The target is the gene 4.5 protein of Enterobacteria phage T3.

Target sequence: MSKSIKHANTIRLPDTADQFARRVHINVRGEKVTMVYRWKDHKSPKAHTQRMTLDDKQVGRLMGALTMAADNVVGDNRERLVEFGAGMQEIIEK

Starting binder: QNIPDYFSPEFKRNFNLVMDDKVSLKKKKKAIKDIAKTATNQEIFFLEQGLVQKGDKELYRFLLEQVKKQ

Predicted structure:
């Protein structure tokens, strides 16, 4: 019946002056959530990779902190609420 | 149960209807319409997170449609 399901979610980010082809992967690896940031600089074809592996408490703290920050940014601005909602929709629709 | 105490009683009732597996889809959609019309952004954001955690694609899509109309 039910098994451990790994979800690979990739969030692509706009280029900056220094980093392009930026993306964040949210994966399950082993028994832990991993966050992987990958990007390329404009002078090299090599991708740079930063990986964070989080235990359950760290995941909970990160989720809580993101939620509080998002709530603060949205405030009473309905247009921002719609944008946050659209972002979440992209994740759940995959 | 986890709903902040300072959220309105109307939101709490509608939220509980949406999250109750025994409630029909039609009634859940009506509760979502009412939330989109009357709830604060904080309350709506709370429901969005609940539906994402539950993985309910249809109700989430419906909520976002209703929020956009307001």
């Amino acid at each position: 019946m039910s098994k451990s399901i790994k979800h690979a979610n990739t969030i692509r980010l706009p280029d900056t002056a220094d980093q392009f082809a930026r993306r964040v992967h949210i994966n399950v690896r082993g028994e832990k959530v991993t966050m992987v940031y990958r990007w390329k600089d404009h002078k090299s074809p090599k991708a740079h990779t930063q990986r964070m592996t989080l235990d359950d408490k760290q995941v909970g703290r990160l989720m809580g902190a993101l939620t509080m920050a998002a709530d603060n940014v949205v405030g009473d601005n309905r247009e921002r609420l719609v944008e946050f909602g659209a972002g979440m929709q992209e994740i759940i629709e995959k | 149960q986890n709903i902040p105490d300072y959220f309105s009683p109307e939101f709490k009732r509608n939220f509980n209807l949406v999250m109750d597996d025994k409630v029909s889809l039609k009634k859940k959609k009506k509760a979502i319409k009412d939330i989109a019309k009357t709830a604060t952004n904080q309350e709506i954001f709370f429901l969005e997170q609940g539906l994402v955690q539950k993985g309910d694609k249809e109700l989430y899509r419906f909520l976002l449609e209703q929020v956009k109309k307001q």

None of these binders has been made or tested; all structures and binding effects are computed predictions.

## Mutant 1

The starting binder, the first incumbent, receives A39W+Y60R. Its A39 only grazes target R78, while Y60 lies against target M88, Q89 and I92 and hydrogen-bonds to the G85 backbone. Predicted binding after these mutations is weaker. The mutant cannot be placed reliably on the target. Swapping an aromatic ring for a charge on a largely nonpolar patch may be costly, as may the bulk at 39.

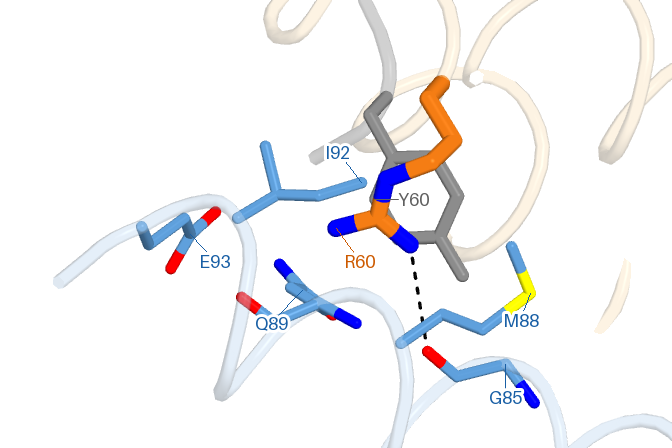
Y60R beside target G85, M88, Q89, I92 and E93, with the old side chain gray, the new one orange and target residues blue. The close-ups each come from a single predicted structure, whose polar contacts are dashed; the discussion ignores those that don't recur across predictions.

## Mutant 2

In N41I+K57H+V67D, the outgoing N41 touches target V74 and L81 and hydrogen-bonds to R78 and the backbone of D76 and N77. Binder K57 rests on target I92, and V67 skims target R78, L81 and V82. As for this set, the binder ends up binding worse in the prediction. Its position is uncertain, but isoleucine cannot make asparagine's side-chain hydrogen bonds, which is one plausible cause.

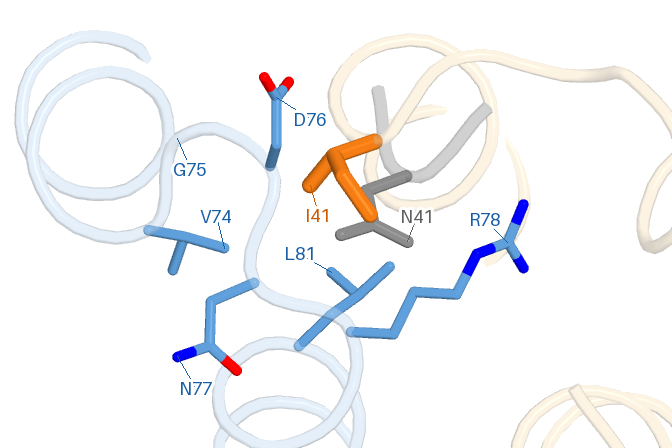
N41I with target V74, D76, N77, R78 and L81.

## Mutant 3

Q42I+G55V changes two binder residues that lightly touch target D71 and I92, respectively. The pair is expected to weaken binding. No dependable binding arrangement emerges, and such light contacts do not explain the loss. The binder's loop may need the flexibility of glycine at 55.

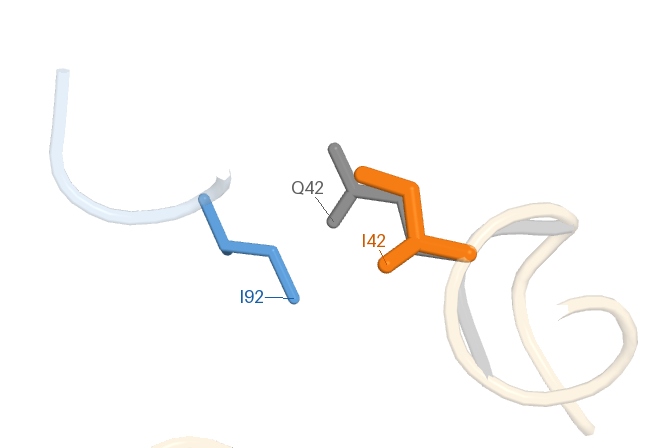
Q42I, with the old binder laid onto the new pose and target I92 drawn.

## Mutant 4

E48M+L64S replaces a glutamate lying against target M88 and a leucine against target G85 and Q89. With this variant, predicted affinity rises far above the incumbent's. Binder M48 spans target L81, G85 and M88, and S64 hydrogen-bonds to target Q89. Binder Q49 also reaches target M88, while N41 loses its bond to target D76. Methionine probably suits this nonpolar surface better than a carboxylate, though either mutation could contribute. Both are carried forward.

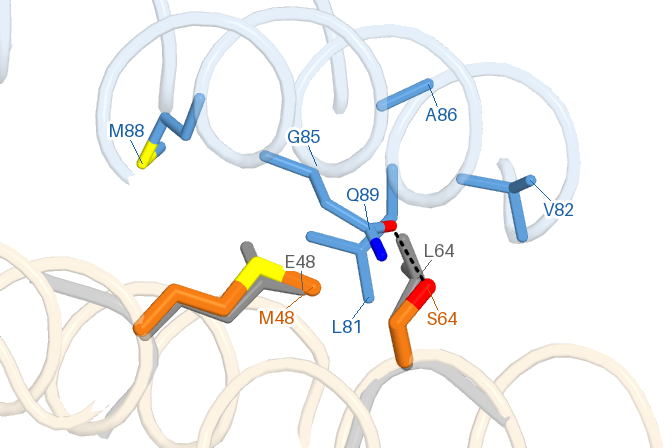
E48M+L64S with target L81, G85, M88 and Q89.

## Mutant 5

K30R+F62Y alters two binder residues with no lasting contact with the target. Computed binding after the change is about the same. Neither new side chain engages the target, which probably explains the result, although binder Q49 slips off target M88. The incumbent stays.

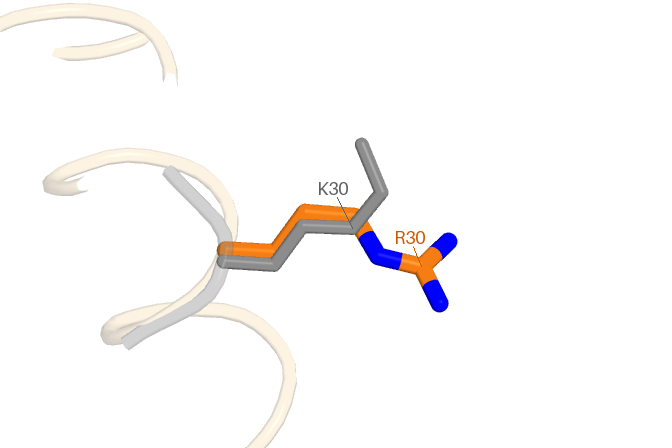
K30R, with no target residue near enough to draw.

## Mutant 6

Y60F+S64Q removes the hydroxyls that bond to the target's G85 backbone and Q89, respectively. As for this pair, the binder ends up with slightly better modelled binding. Binder F60 covers target G85, M88, Q89 and I92, while Q64 touches target G85 and hydrogen-bonds to the V82 backbone. The ring at 60 seems to matter more than its hydroxyl, and glutamine offers a longer polar reach than serine. This mutant becomes the incumbent.

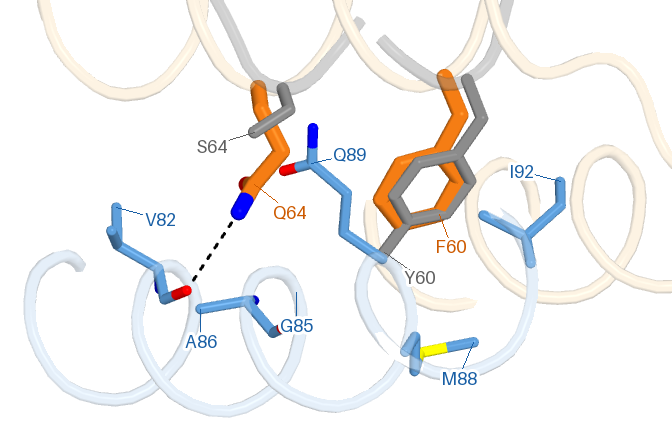
Y60F+S64Q with target V82, G85, M88, Q89 and I92.

## Mutant 7

A39Y+K57Y replaces the loop alanine near target R78 and the lysine on target I92. The mutations are expected to weaken binding greatly. The modelled complex is too uncertain to supply contacts. One or both sites may accommodate a large ring poorly, which would also fit the earlier mutant containing A39W.

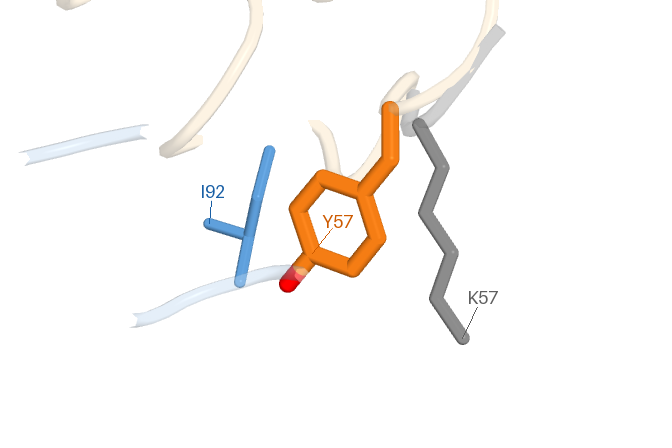
K57Y near target I92, with the old binder laid onto the new pose.

## Mutant 8

Next is A39S+F45L+Q53A. Binder F45 sits against target A70, L81, F84 and M88, A39 grazes target R78, and Q53 has no stable partner. In this variant, predicted affinity increases over the incumbent's. Binder L45 keeps those contacts except target F84, and S39 and A53 add none. Elsewhere, the binder's A36 backbone gains a hydrogen bond to target R78, and its Q42 bonds to the target backbone at D71 and G75. The smaller leucine may let the helix settle differently, but its effect is not isolated. All three mutations are kept.

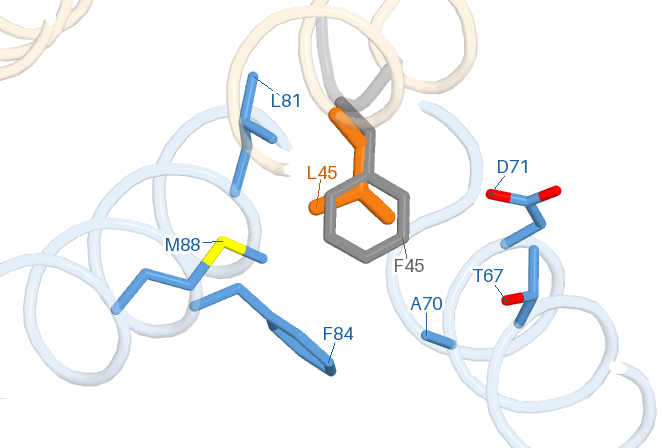
F45L with target A70, L81, F84 and M88.

## Mutant 9

S39Y+K68F replaces a serine at the edge of target R78 and a lysine resting on target V82. Binding after these mutations is predicted to be weaker. Each ring only brushes the same partner. Despite new packing elsewhere, binder N41 and Q64 lose their bonds to the target backbone at N77 and V82. The added bulk may disturb these polar contacts.

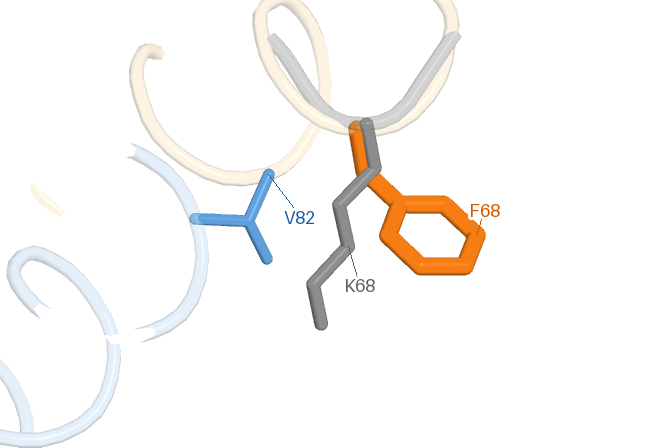
K68F beside target V82.

## Mutant 10

Before V52L+D56M+R61Y, binder V52 touches target M88, D56 skims target I92, and R61 forms a salt bridge with target E93. As for this trio, computed binding ends up far worse. Binder L52 extends to target I91 and I92, M56 stays peripheral, and Y61 meets target Q89 and hydrogen-bonds to E93. Losing the salt bridge and the bonds to the target backbone at N77 and V82 probably outweighs the extra packing.

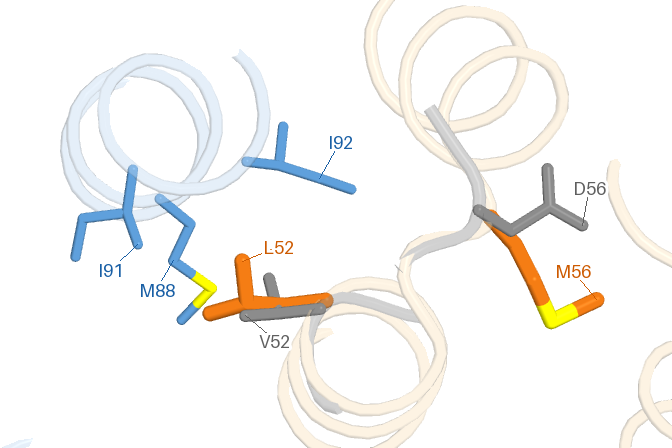
V52L+D56M with target M88, I91 and I92.

## Mutant 11

Q49L+K57L+R61K changes the binder's partners for target M88, I92 and E93, respectively. The combination is expected to weaken binding. The leucines keep the old contacts and add target T67 and E93, but binder K61 lies against target Q89 with no salt bridge. Positive charge alone may not be enough at 61, where arginine offers more reach.

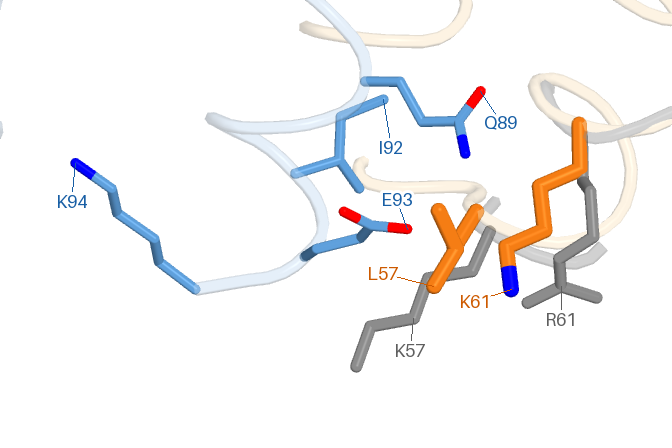
K57L+R61K with target Q89, I92, E93 and K94.

## Mutant 12

In L25K+L45R+Q64L, binder L25 has no steady partner, L45 touches target A70, L81 and M88, and Q64 bonds to the target backbone at V82 and G85. This variant's modelled affinity falls below the incumbent's. Binder R45 forms a salt bridge with target D71 and touches F84, but leaves leucine's partners. Binder L64 lies on target G85 and Q89 without glutamine's bonds, and K25 stays unengaged. The new charge pair apparently cannot repay these losses.

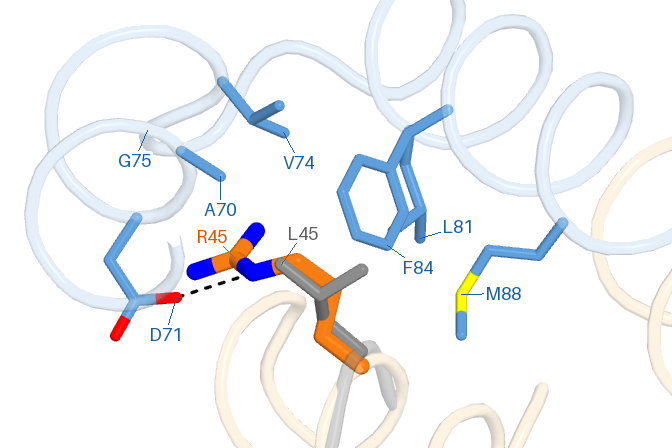
L45R with target A70, D71, L81, F84 and M88.

## Mutant 13

M48S+K57N shortens the methionine spanning target L81, G85 and M88 and the lysine on target I92. Predicted binding after the pair is weaker. Binder N57 still touches target I92, but S48 reaches only target M88, which binder L45 no longer contacts. Thinner nonpolar coverage at the center is a likely cause, though K57N may share responsibility.

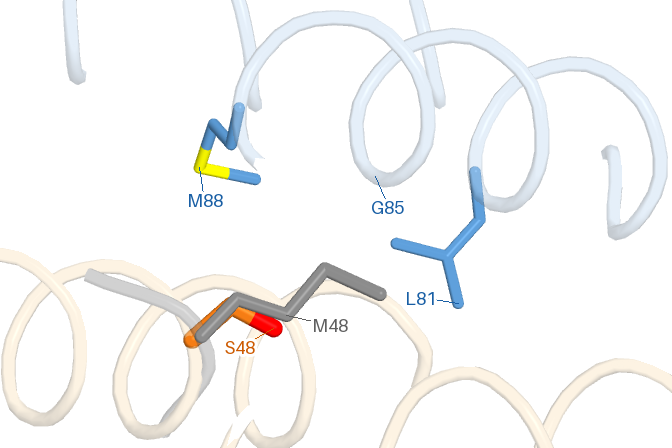
M48S with target L81, G85 and M88.

## Mutant 14

L45R+Q64L again replaces the leucine on target A70, L81 and M88 and the glutamine bonded to target V82 and G85, now leaving binder L25 alone. As for these two, the binder ends up with worse predicted binding. Binder R45 pairs with target D71 and touches V74, L81 and F84, while L64 again offers only packing. The loss therefore does not require L25K, and probably reflects charge at 45, missing hydrogen bonds at 64, or both.

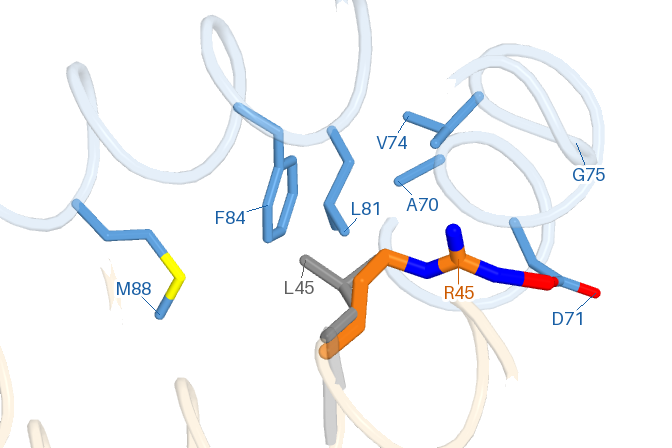
L45R with target D71, V74, L81 and F84.

## Mutant 15

Q49L+K57I puts nonpolar side chains in place of those touching target M88 and I92. It is expected to weaken binding. Both contacts persist, and binder L49 adds target T67, so the local packing does not explain the result. A shift in seating may, since binder A36 and N41 lose bonds to target R78 and N77, respectively, and binder L45 leaves target M88.

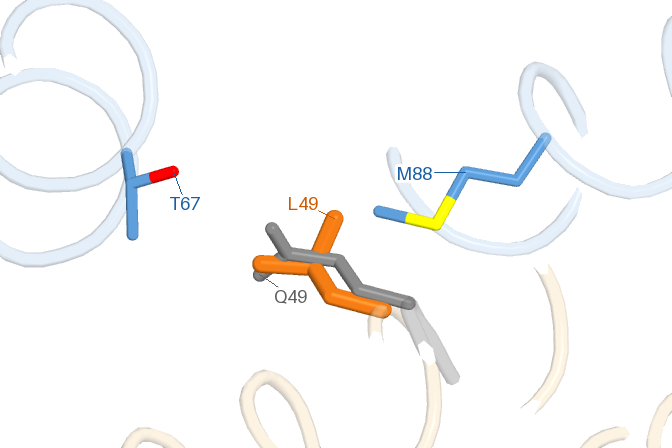
Q49L with target T67 and M88.

## Mutant 16

V52W+F60Y enlarges the valine on target M88 and restores the hydroxyl to the ring covering target G85, M88, Q89 and I92. With this variant, computed affinity drops far below the incumbent's. Binder W52 contacts target M88, I91 and I92 and bonds to the M88 backbone. Binder Y60 regains its bond to target G85 but loses I92. Since earlier incumbents carry tyrosine at 60, crowding by tryptophan is the likelier cause.

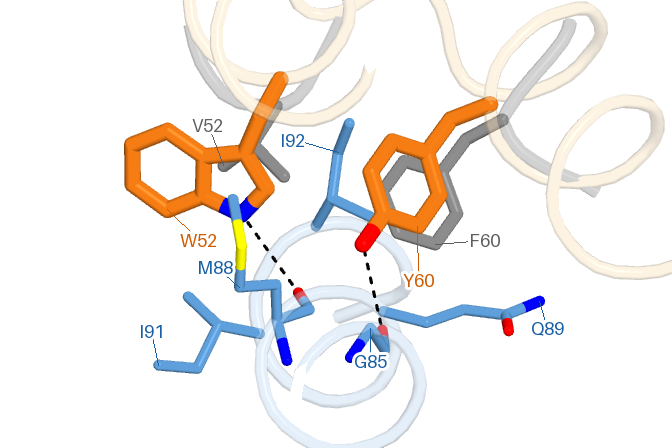
V52W+F60Y with target G85, M88, Q89, I91 and I92.

## Mutant 17

N41M+L45F replaces the asparagine bonded to target G75, N77 and R78 and the leucine on target A70, L81 and M88. Modelled binding after these mutations is far weaker. Binder M41 touches target D76, R78 and L81 without hydrogen bonds, and F45 meets target A70, D71, L81 and F84. Earlier incumbents tolerate F45, so the lost polar network at 41 is the main suspect.

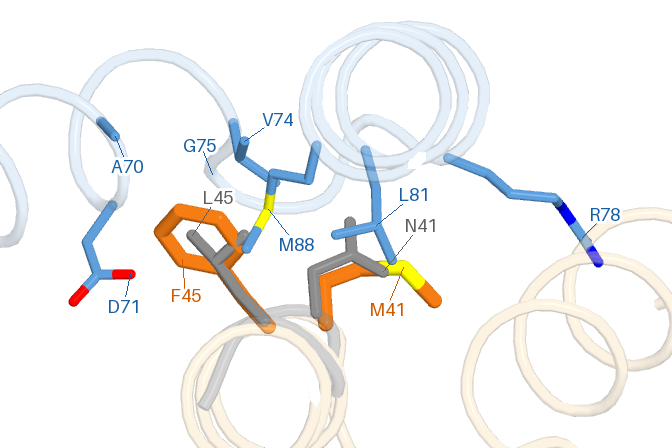
N41M+L45F with target A70, D71, V74, G75, R78 and L81.

## Mutant 18

L45R+R61K changes the leucine on target A70, L81 and M88 and the arginine paired with target E93. The two are expected to weaken binding. Binder R45 again bridges to target D71 at the expense of A70 and M88, while binder K61 merely grazes target Q89. Trading one salt bridge for another while disturbing the nonpolar center seems a poor exchange.

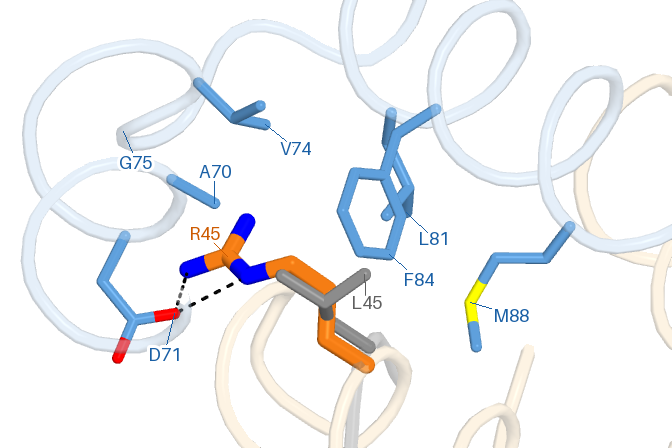
L45R with target A70, D71, V74, L81, F84 and M88.

## What the predictions favor

The best design is mutant 8, which carries A39S+F45L+E48M+Q53A+Y60F+L64Q relative to the start. It is predicted to bind far better than the starting binder, with moderate confidence in the modelled interface.

Final binder: QNIPDYFSPEFKRNFNLVMDDKVSLKKKKKAIKDIAKTSTNQEILFLMQGLVAKGDKELFRFLQEQVKKQ

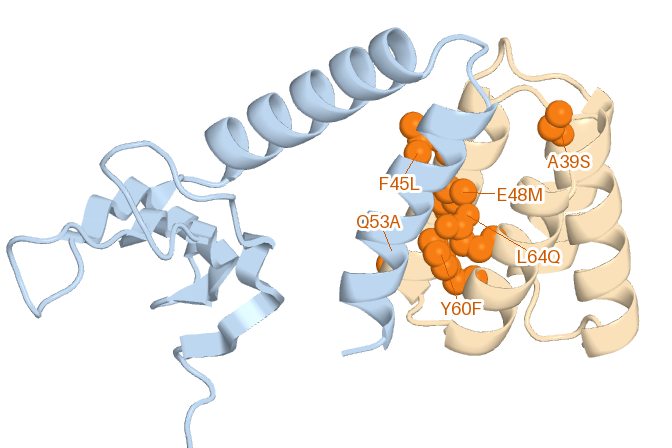
The final complex, with the target pale blue, the binder pale orange and side chains that differ from the start as orange spheres.

The predictions favor a nonpolar center on the binder's third and fourth helices: leucine at 45, methionine at 48, a compact valine at 52 and an aromatic ring at 60. Together with binder I44, these cover target A70, L81, G85, M88 and I92.

Around that center, they favor polar side chains with specific partners. Binder N41 and Q42 hydrogen-bond to the target stretch from D71 to R78, binder Q64 bonds to the target backbone at V82 and G85, and binder R61 pairs with target E93.

On the binder, they disfavor large rings at 39, extra bulk at 52, nonpolar replacements at 41, arginine at 45 or 60, leucine at 49, and replacing K57 or R61. Because every mutant combines changes, these single-position preferences are inferences. Added packing repeatedly fails to improve predicted binding when existing hydrogen bonds are lost along with it.